Side-chain requirements of a nanobody designed against a DjlA N-terminal domain-containing protein

The starting design was a 116-residue nanobody, modelled with all three CDR loops resting on a largely helical surface of its target, a co-chaperone DjlA N-terminal domain-containing protein from Alphaproteobacteria. All structures and binding effects were computed rather than measured, and they may be mistaken.

Target sequence: MATHHDSLIAIMVLVSAADNDIADQELKKMADVVRSWPVFNTFDIETLPETARRIATALEGEDGLEVLFGDMQSALSSQLCETGYALACEMAAADGVLTDEEMQVLELVRHRLNIDRLIAAGIERGARARYAVA

Starting nanobody: EVQLVESGGGLVQAGGSLRLSCAASGSLFNVISVGWYRQAPGKQRVVVASIFDLTLTEYSNSVKGRFTISRDNAKNTVYLQMNSLKPEDTAVYYCWLFKLLSGNYWGQGTQVTVSS

Backbone model:
Amino acid sequence: MATHHDSLIAIMVLVSAADNDIADQELKKMADVVRSWPVFNTFDIETLPETARRIATALEGEDGLEVLFGDMQSALSSQLCETGYALACEMAAADGVLTDEEMQVLELVRHRLNIDRLIAAGIERGARARYAVA
Amino acid sequence: EVQLVESGGGLVQAGGSLRLSCAASGSLFNVISVGWYRQAPGKQRVVVASIFDLTLTEYSNSVKGRFTISRDNAKNTVYLQMNSLKPEDTAVYYCWLFKLLSGNYWGQGTQVTVSS
């Protein structure tokens, strides 16, 4: 059974690995989020690389997406599903430009976690505003 | 690796119908989206129809009500039923698939020509 921390990390892994394996740069982005977001206050950050790689490996297995989302739906409240979508948007927005692959993964997360389109749009705009440059 | 092979294109009179098929082979786990794009001469390749997350169909406005996308999981095949065809539907039609961790895969394309 996955914890809510594992589920939130899995959402970040999905975005980070949209079109390729997780690079060290992507792990550093995840670590920055985990260090700063209150939902991770009790998470042991030293376990993050192992946790992210375990999840990425599980995704490559048969039915990996179905199992992963089943675990997320079981572990996350509706409020934490919105937090998870916010995390996905932060991971995608950090590079400044959304790829088509990242947009598909964001839509997958929104759909599977039953996030209302208006709420999702608000979360997306917030992430875009955080990473704007002058 | 994934291979996509289209079939079913050809010449048809306006008002007619065609059924395109796309057979997929190779490693097909983590497929998120499958669908059809088309490219008319001198134009950009644009989406026609897709199946997202195995169940959610979407269509471009220009083909809604005339085209139907479907799939047969047992055969790993995606279909595009094209009814009430118009000359502006003339294009090369490409099968498309998006696989998490791997990215986009495209078929070679099949020509559809609708004569008036």
């Amino acid at each position: 059974m996955a914890t809510h921390h594992d589920s939130l990390i899995a959402i970040m892994v999905l975005v980070s690995a949209a079109d390729n394996d997780i690079a060290d740069q992507e792990l550093k982005k995840m670590a920055d989020v985990v260090r700063s977001w209150p939902v991770f206050n009790t998470f042991d950050i030293e376990t993050l690389p192992e946790t992210a790689r375990r999840i990425a490996t599980a995704l490559e297995g048969e039915d990996g997406l179905e199992v992963l989302f089943g675990d997320m739906q079981s572990a996350l409240s509706s409020q934490l599903c919105e937090t998870g979508y916010a995390l996905a948007c932060e991971m995608a927005a950090a590079d400044g430009v959304l790829t088509d692959e990242e947009m598909q993964v964001l839509e997958l997360v929104r759909h599977r976690l039953n996030i209302d389109r208006l709420i999702a749009a608000g979360i997306e705009r917030g992430a875009r505003a955080r990473y704007a440059v002058a | 690796e994934v291979q996509l092979v289209e079939s079913g294109g050809g010449l048809v009179q306006a008002g007619g119908s065609l059924r395109l098929s796309c057979a997929a082979s190779g490693s097909l786990f983590n497929v998120i989206s499958v669908g059809w794009y088309r490219q008319a001469p001198g134009k950009q390749r644009v989406v026609v129809a897709s199946i997202f997350d195995l169940t959610l169909t979407e269509y471009s406005n220009s083909v809604k009500g005339r085209f139907t996308i479907s799939r047969d999981n047992a055969k790993n095949t995606v279909y595009l039923q094209m009814n009430s065809l118009k000359p502006e539907d003339t294009a090369v039609y490409y099968c498309w698939l998006f696989k998490l961790l791997s990215g986009n895969y495209w078929g070679q394309g099949t020509q559809v020509t609708v004569s008036s």

Residues were numbered sequentially along each chain, without an antibody scheme. In CDR1, Asn30 hydrogen-bonded to the backbone of target Leu59, Ile32 lay against target Leu108, and Ser33 hydrogen-bonded to target Gln104. In CDR2, Phe52 covered target Glu107, Leu108 and His111, while Asp53 formed a salt bridge with target Arg112. In CDR3, Phe98 met target Glu101 and Gln104, and Leu100 and Leu101 shared a mostly nonpolar patch around target Ala17, Ala18, Leu59 and Leu65. Each variant was made from, and compared with, the best design so far, termed the parent sequence.

The first variant, I32Q with D53L, was strongly disfavored by the calculation. Binder Ile32 had contacted target Leu108, and binder Asp53 had bonded to target His111 and Arg112, but the variant could not be placed reliably. Making a nonpolar contact polar and removing a salt bridge were both plausible costs.

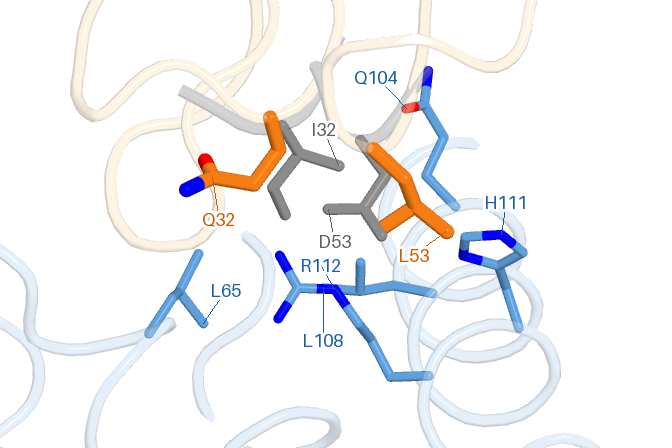
I32Q and D53L, overlaid on the parent pose near target Gln104, Leu108, His111 and Arg112, with old side chains in gray, new ones in orange and target residues in blue. The close-ups each come from a single predicted structure, whose polar contacts are dashed; the text counts only contacts that most of the models share.

The calculation disfavored S33L combined with S102N, and the variant's binding mode was uncertain. Leucine could not reproduce the hydrogen bond from binder Ser33 to target Gln104, whereas binder Ser102 had no consistent contact to lose. This suggested a cost at position 33, although the edits were not separated.

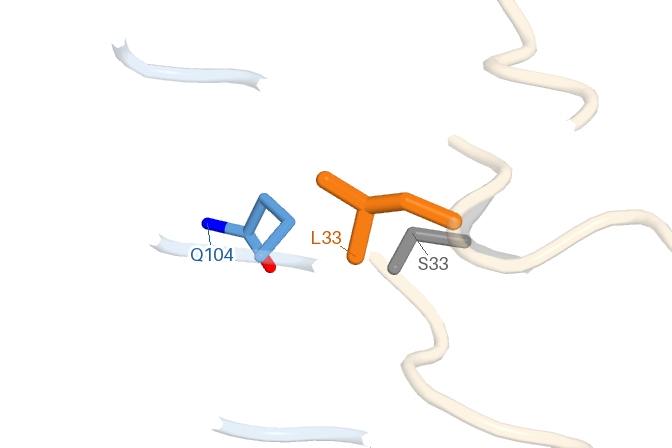
S33L beside target Gln104.

F29V together with S33T was favored, and this variant became the parent sequence. Binder Phe29 had only grazed target Glu60 and Gly61, while Val29 settled against target Glu62. Binder Thr33 kept a hydroxyl group and the hydrogen bond to target Gln104. The gain could have come from either edit or from both.

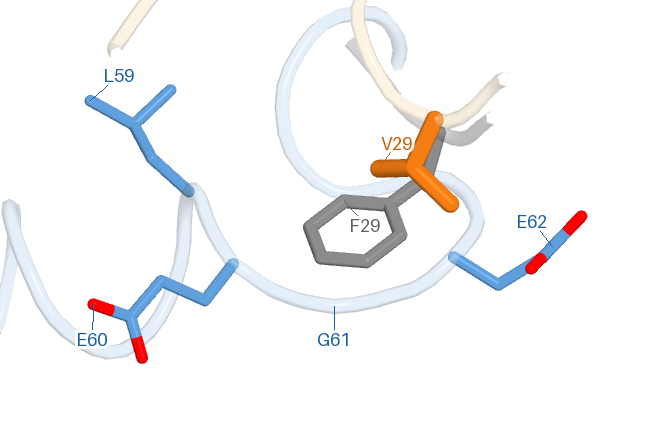
F29V near target Leu59, Glu60, Gly61 and Glu62.

S102G was neither favored nor disfavored, and the parent sequence was retained. Serine had brushed target Ala18 and Asp19, and glycine made an equally marginal contact with target Asn20. Elsewhere, binder Asn30 and Leu100 gained contacts with target Leu65 and Ala17, respectively, while binder Leu101 lost its backbone hydrogen bond to target Ala18. These shifts may have offset one another.

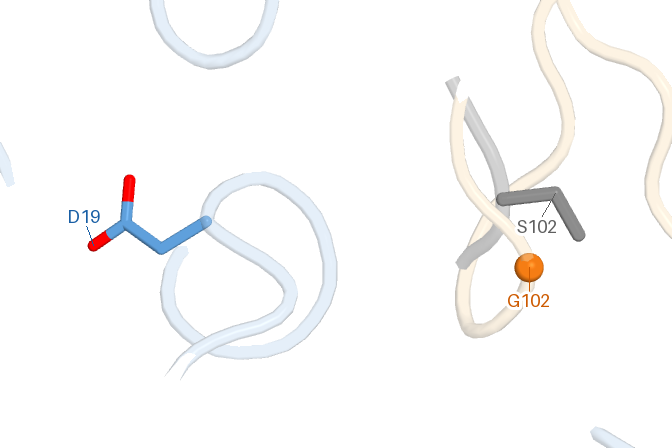
S102G beside target Asp19.

Pairing D53T with L100M gave a variant that the calculation strongly disfavored. No dependable complex emerged. Neutral threonine could not preserve the salt bridge to target Arg112, and methionine put a more flexible chain where binder Leu100 had touched target Ala18. How the penalty divided between them was unresolved.

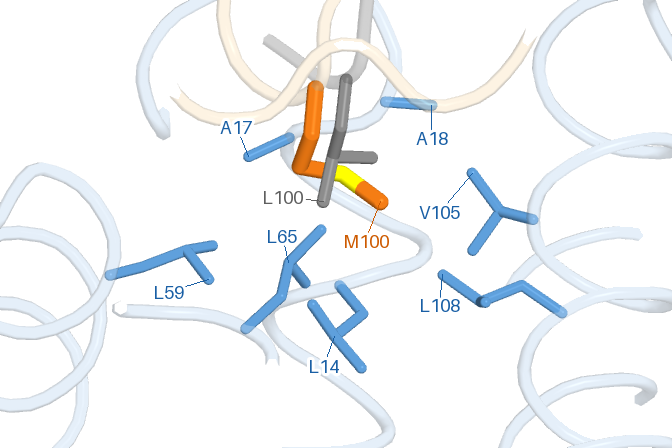
L100M among target Leu14, Ala17, Ala18, Leu59 and Leu65.

On its own, D53K was strongly disfavored. Binder Asp53 had lain against target Leu108, His111 and Arg112, hydrogen-bonding to the histidine and pairing its negative charge with the arginine. The lysine variant had no well-defined placement, but a positive charge facing Arg112 would be expected to turn attraction into repulsion. This single edit showed that a change at position 53 was enough to unsettle the predicted interface.

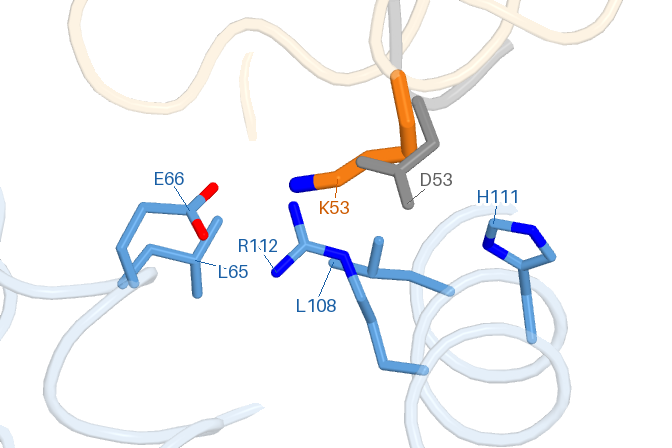
D53K, overlaid on the parent pose near target Glu66, Leu108, His111 and Arg112.

The calculation heavily disfavored I32F with L101G and left the nanobody's position unresolved. In the parent sequence, Ile32 met target Leu108, while Leu101 covered target Ala17 and shared a backbone hydrogen bond with target Ala18. Phenylalanine may have crowded the first site, and glycine would have removed nonpolar surface from the second while loosening the loop.

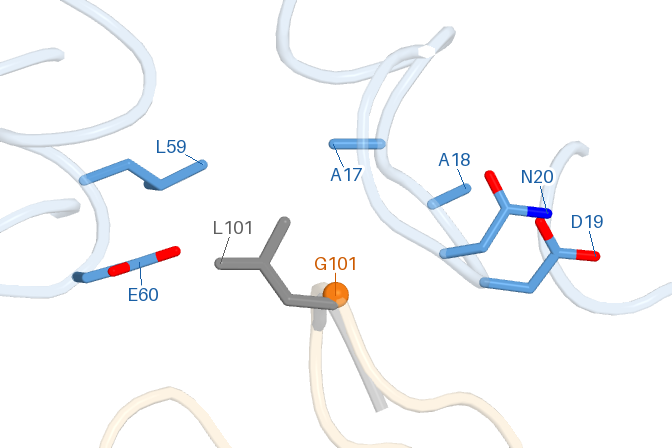
L101G near target Ala17, Ala18, Leu59 and Glu60.

A variant carrying N30F and L101N was disfavored by a wide margin. Its contacts could not be assigned with confidence. A phenylalanine side chain could not replace the hydrogen bond from binder Asn30 to the backbone of target Leu59, and binder Asn101 offered a polar amide where leucine had met target Ala17. Either mismatch could have contributed.

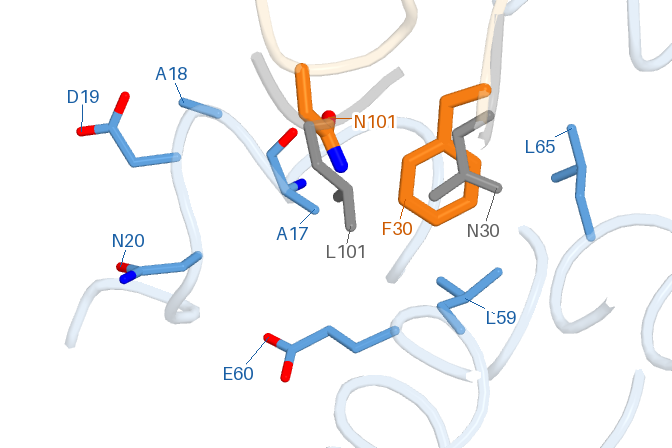
N30F and L101N near target Ala17, Ala18, Leu59 and Leu65.

D53F and T55V, made together, were strongly disfavored by the calculation, which found no reliable arrangement of the two proteins. Binder Thr55 had only skimmed target His111, whereas Asp53 had bonded to target His111 and Arg112. Loss of those polar interactions was a reasonable explanation, though an effect of the valine could not be excluded.

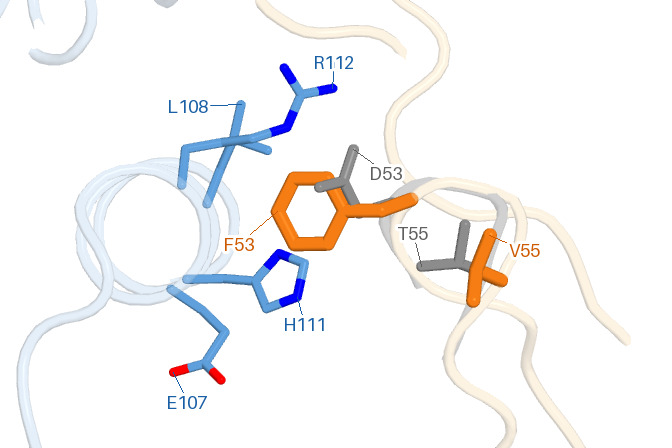
D53F and T55V, overlaid on the parent pose near target Glu107, Leu108, His111 and Arg112.

The single edit T33L was disfavored. Leucine still touched target Gln104 but lacked threonine's hydrogen bond to it. Binder Leu100 gained contacts with target Ala17 and Leu59, yet binder Leu101 lost its backbone bond to target Ala18, and binder Asp53 came near the like charge of target Glu66. Together with the earlier S33L variant, this suggested that a small hydroxyl-bearing side chain suited position 33 better than a larger hydrocarbon.

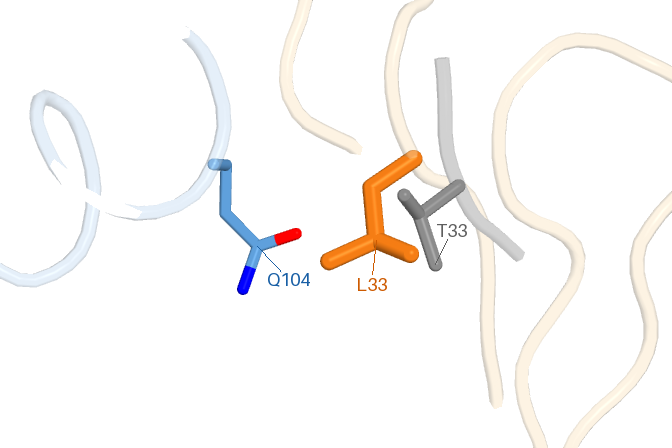
T33L beside target Gln104.

The calculation strongly disfavored F98T. The ring of binder Phe98 had rested against target Glu101 and Gln104, and with threonine there the nanobody lacked a convincing placement. Both target side chains carry methylene groups on which a ring can lie, and threonine was probably too short to cover them.

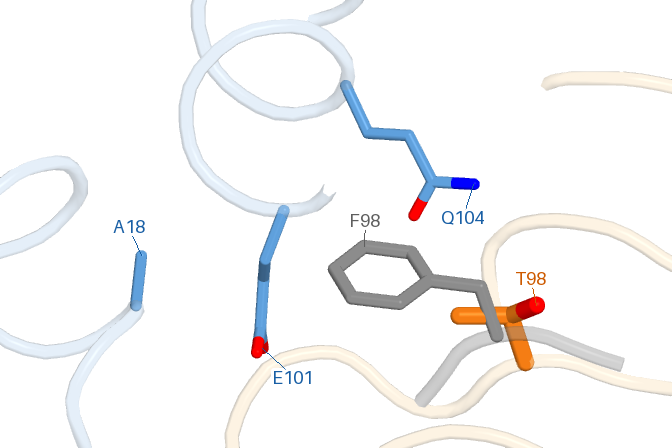
F98T near target Ala18, Glu101 and Gln104.

When D53Y was combined with L101H, the variant was disfavored. Binder Tyr53 gave up the salt bridge and the bond to target His111, but hydrogen-bonded to target Glu66 and Arg112 and contacted target Leu65 and Leu108. Binder His101 exchanged leucine's contact with target Ala17 for hydrogen bonds to the target backbone at Val13, Leu14, Ser16 and Ala18, while binder Leu100 lost its contact with Ala18. The new bonds apparently did not repay what was lost, perhaps because polar groups must shed water to form them.

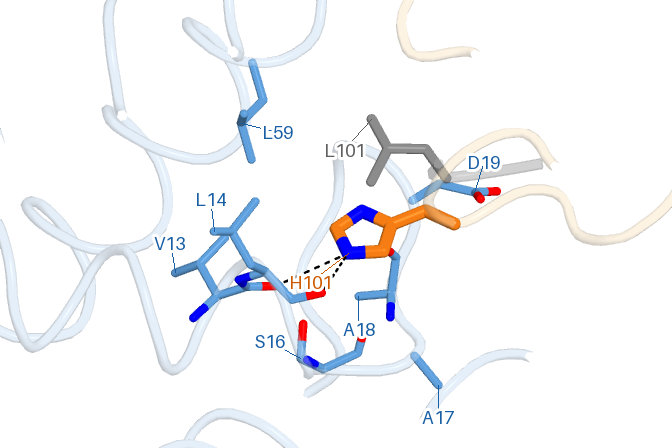
L101H among target Val13, Leu14, Ser16, Ala17 and Ala18.

K99T with L101W was disfavored by the calculation. Binder Lys99 had made a glancing contact with target Ala18, and threonine made no lasting one. Binder Trp101 spread across target Ala17, Asp19, Asn20, Ala56 and Leu59, bonding to the backbone of Ala17 instead of Ala18. Meanwhile, binder Leu100 left target Ala18 and binder Asp53 approached target Glu66. The bulky ring may have disturbed its neighbours, although the lost lysine could also have mattered.

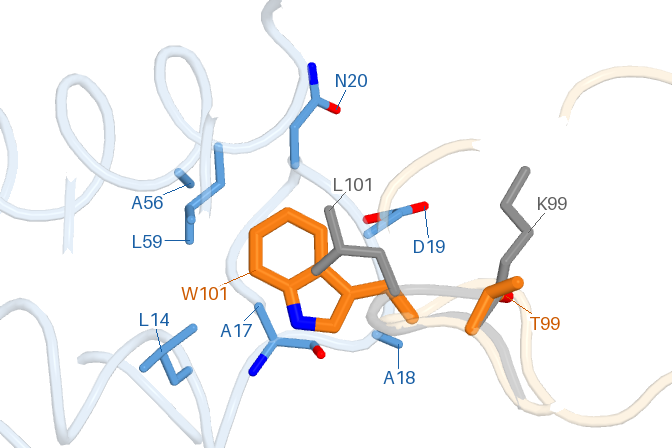
K99T and L101W near target Ala17, Ala18, Asp19, Asn20 and Leu59.

The calculation disfavored the combination of F98A and L100Y. Binder Ala98 lost the ring's contacts with target Glu101 and Gln104. Binder Tyr100, replacing a leucine that had touched target Ala18, reached target Leu14, Leu59, Leu65 and Val105 and hydrogen-bonded to the Leu14 backbone. Binder Asn30 gained bonds to the target backbone, while binder Leu101 lost its own. The penalty was milder than for F98T, so the new contacts may have partly compensated, but L100Y was never examined alone.

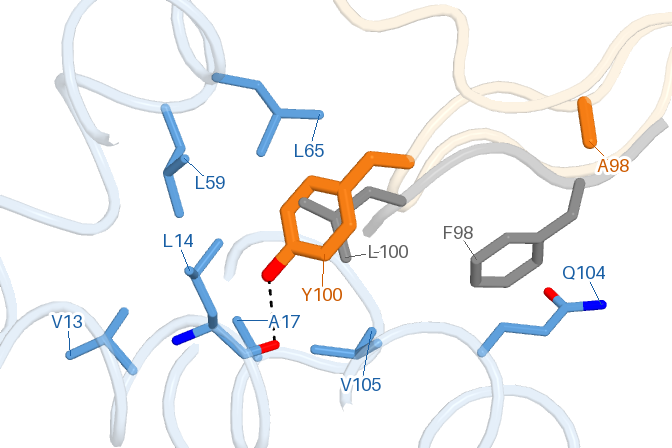
F98A and L100Y near target Leu14, Leu59, Leu65, Gln104 and Val105.

The calculation was essentially indifferent to T55Q, which was not carried forward. Threonine and glutamine each made only faint contact with target His111, consistent with a position at the rim of the interface, where a longer polar side chain added little.

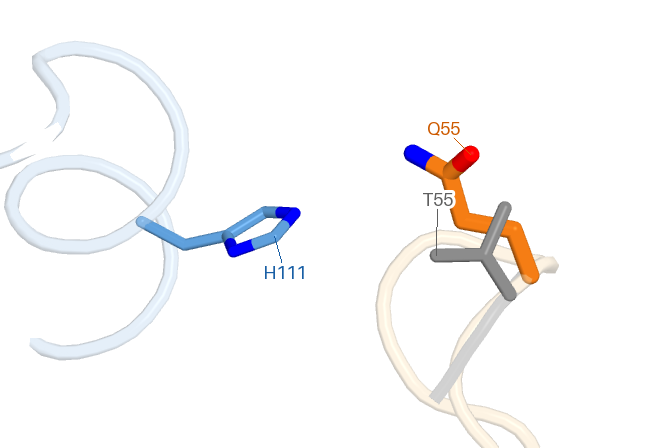
T55Q beside target His111.

F52L was strongly favored by the calculation and entered the parent sequence. Binder Phe52 had contacted target Glu107, Leu108 and His111, whereas leucine kept the first two and met Gln104 in place of His111. Binder Trp96 also reached target Gln104, and binder Asn30 and Leu100 gained contacts with target Leu65 and Ala17, respectively. The smaller side chain may have let the loops seat more closely. The backbone bond between binder Leu101 and target Ala18 disappeared here too, so its loss was unlikely to explain the earlier penalties by itself.

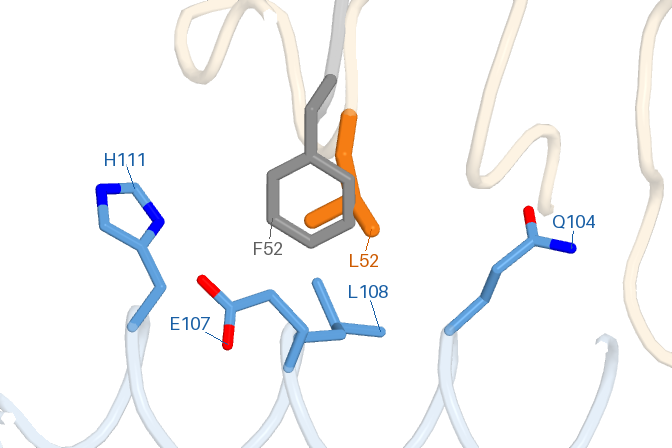
F52L among target Gln104, Glu107, Leu108 and His111.

Adding L54G and F98Y produced a variant that the calculation favored, and it became the parent sequence. Neither leucine nor glycine at binder position 54 held a steady contact with the target. Binder Tyr98 preserved the ring's contacts with target Glu101 and Gln104 and added a hydrogen bond to the backbone of target Ala18, while binder Ile32 gained contact with Gln104. The added hydroxyl offered a plausible explanation, but glycine might also have relaxed CDR2, and neither edit was isolated.

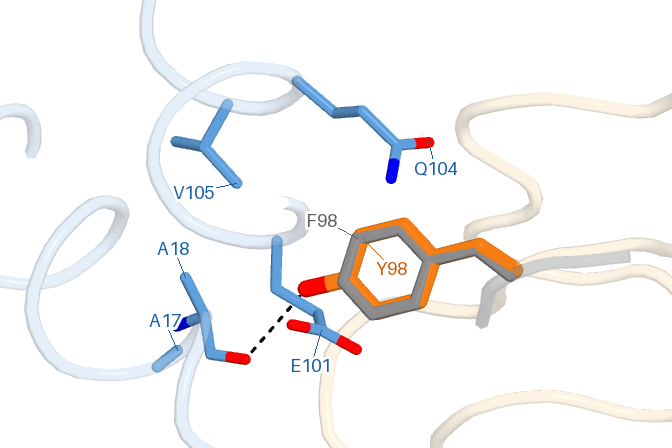
F98Y near target Ala18, Glu101, Gln104 and Val105.

This variant was the best overall. It carried F29V, S33T, F52L, L54G and F98Y, was strongly favored over the starting design, and had a confidently predicted interface.

Final nanobody: EVQLVESGGGLVQAGGSLRLSCAASGSLVNVITVGWYRQAPGKQRVVVASILDGTLTEYSNSVKGRFTISRDNAKNTVYLQMNSLKPEDTAVYYCWLYKLLSGNYWGQGTQVTVSS

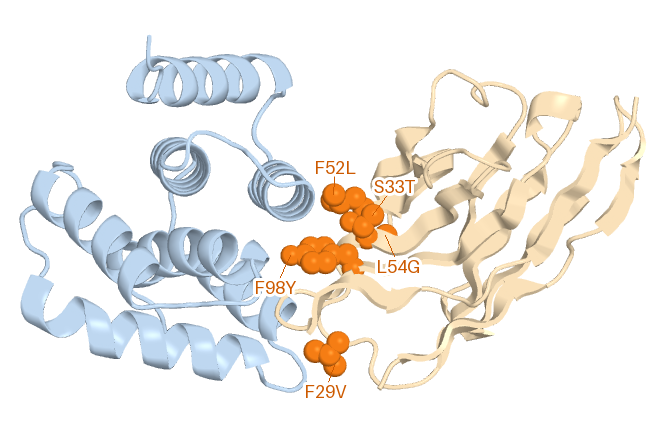
The whole final complex, with the target in pale blue, the binder in pale orange and side chains that differ from the start as orange spheres.

Taken together, the predictions favored a binder that followed the target helix from Glu101 to Arg112. On the binder, this meant aspartate at position 53 opposite target Arg112, leucine in preference to phenylalanine at 52, a small hydroxyl-bearing residue at 33 for target Gln104, and an aromatic ring at 98, where tyrosine could also reach the target backbone. The favored designs also kept Ile32 against target Leu108, Asn30 bonded to the backbone of target Leu59, and Leu100 and Leu101 on the patch around target Ala17, although these positions were changed only in paired edits. Binder positions 55 and 102 tolerated the single edits tried.

The predictions argued against reversing or removing the charge at binder position 53, placing leucine at 33, or shrinking the ring at 98. Less certainly, they argued against replacing Leu101 with glycine, a polar residue or tryptophan. Additional contacts did not reliably improve predicted binding, and the largest computed gain came from making one nonpolar side chain smaller.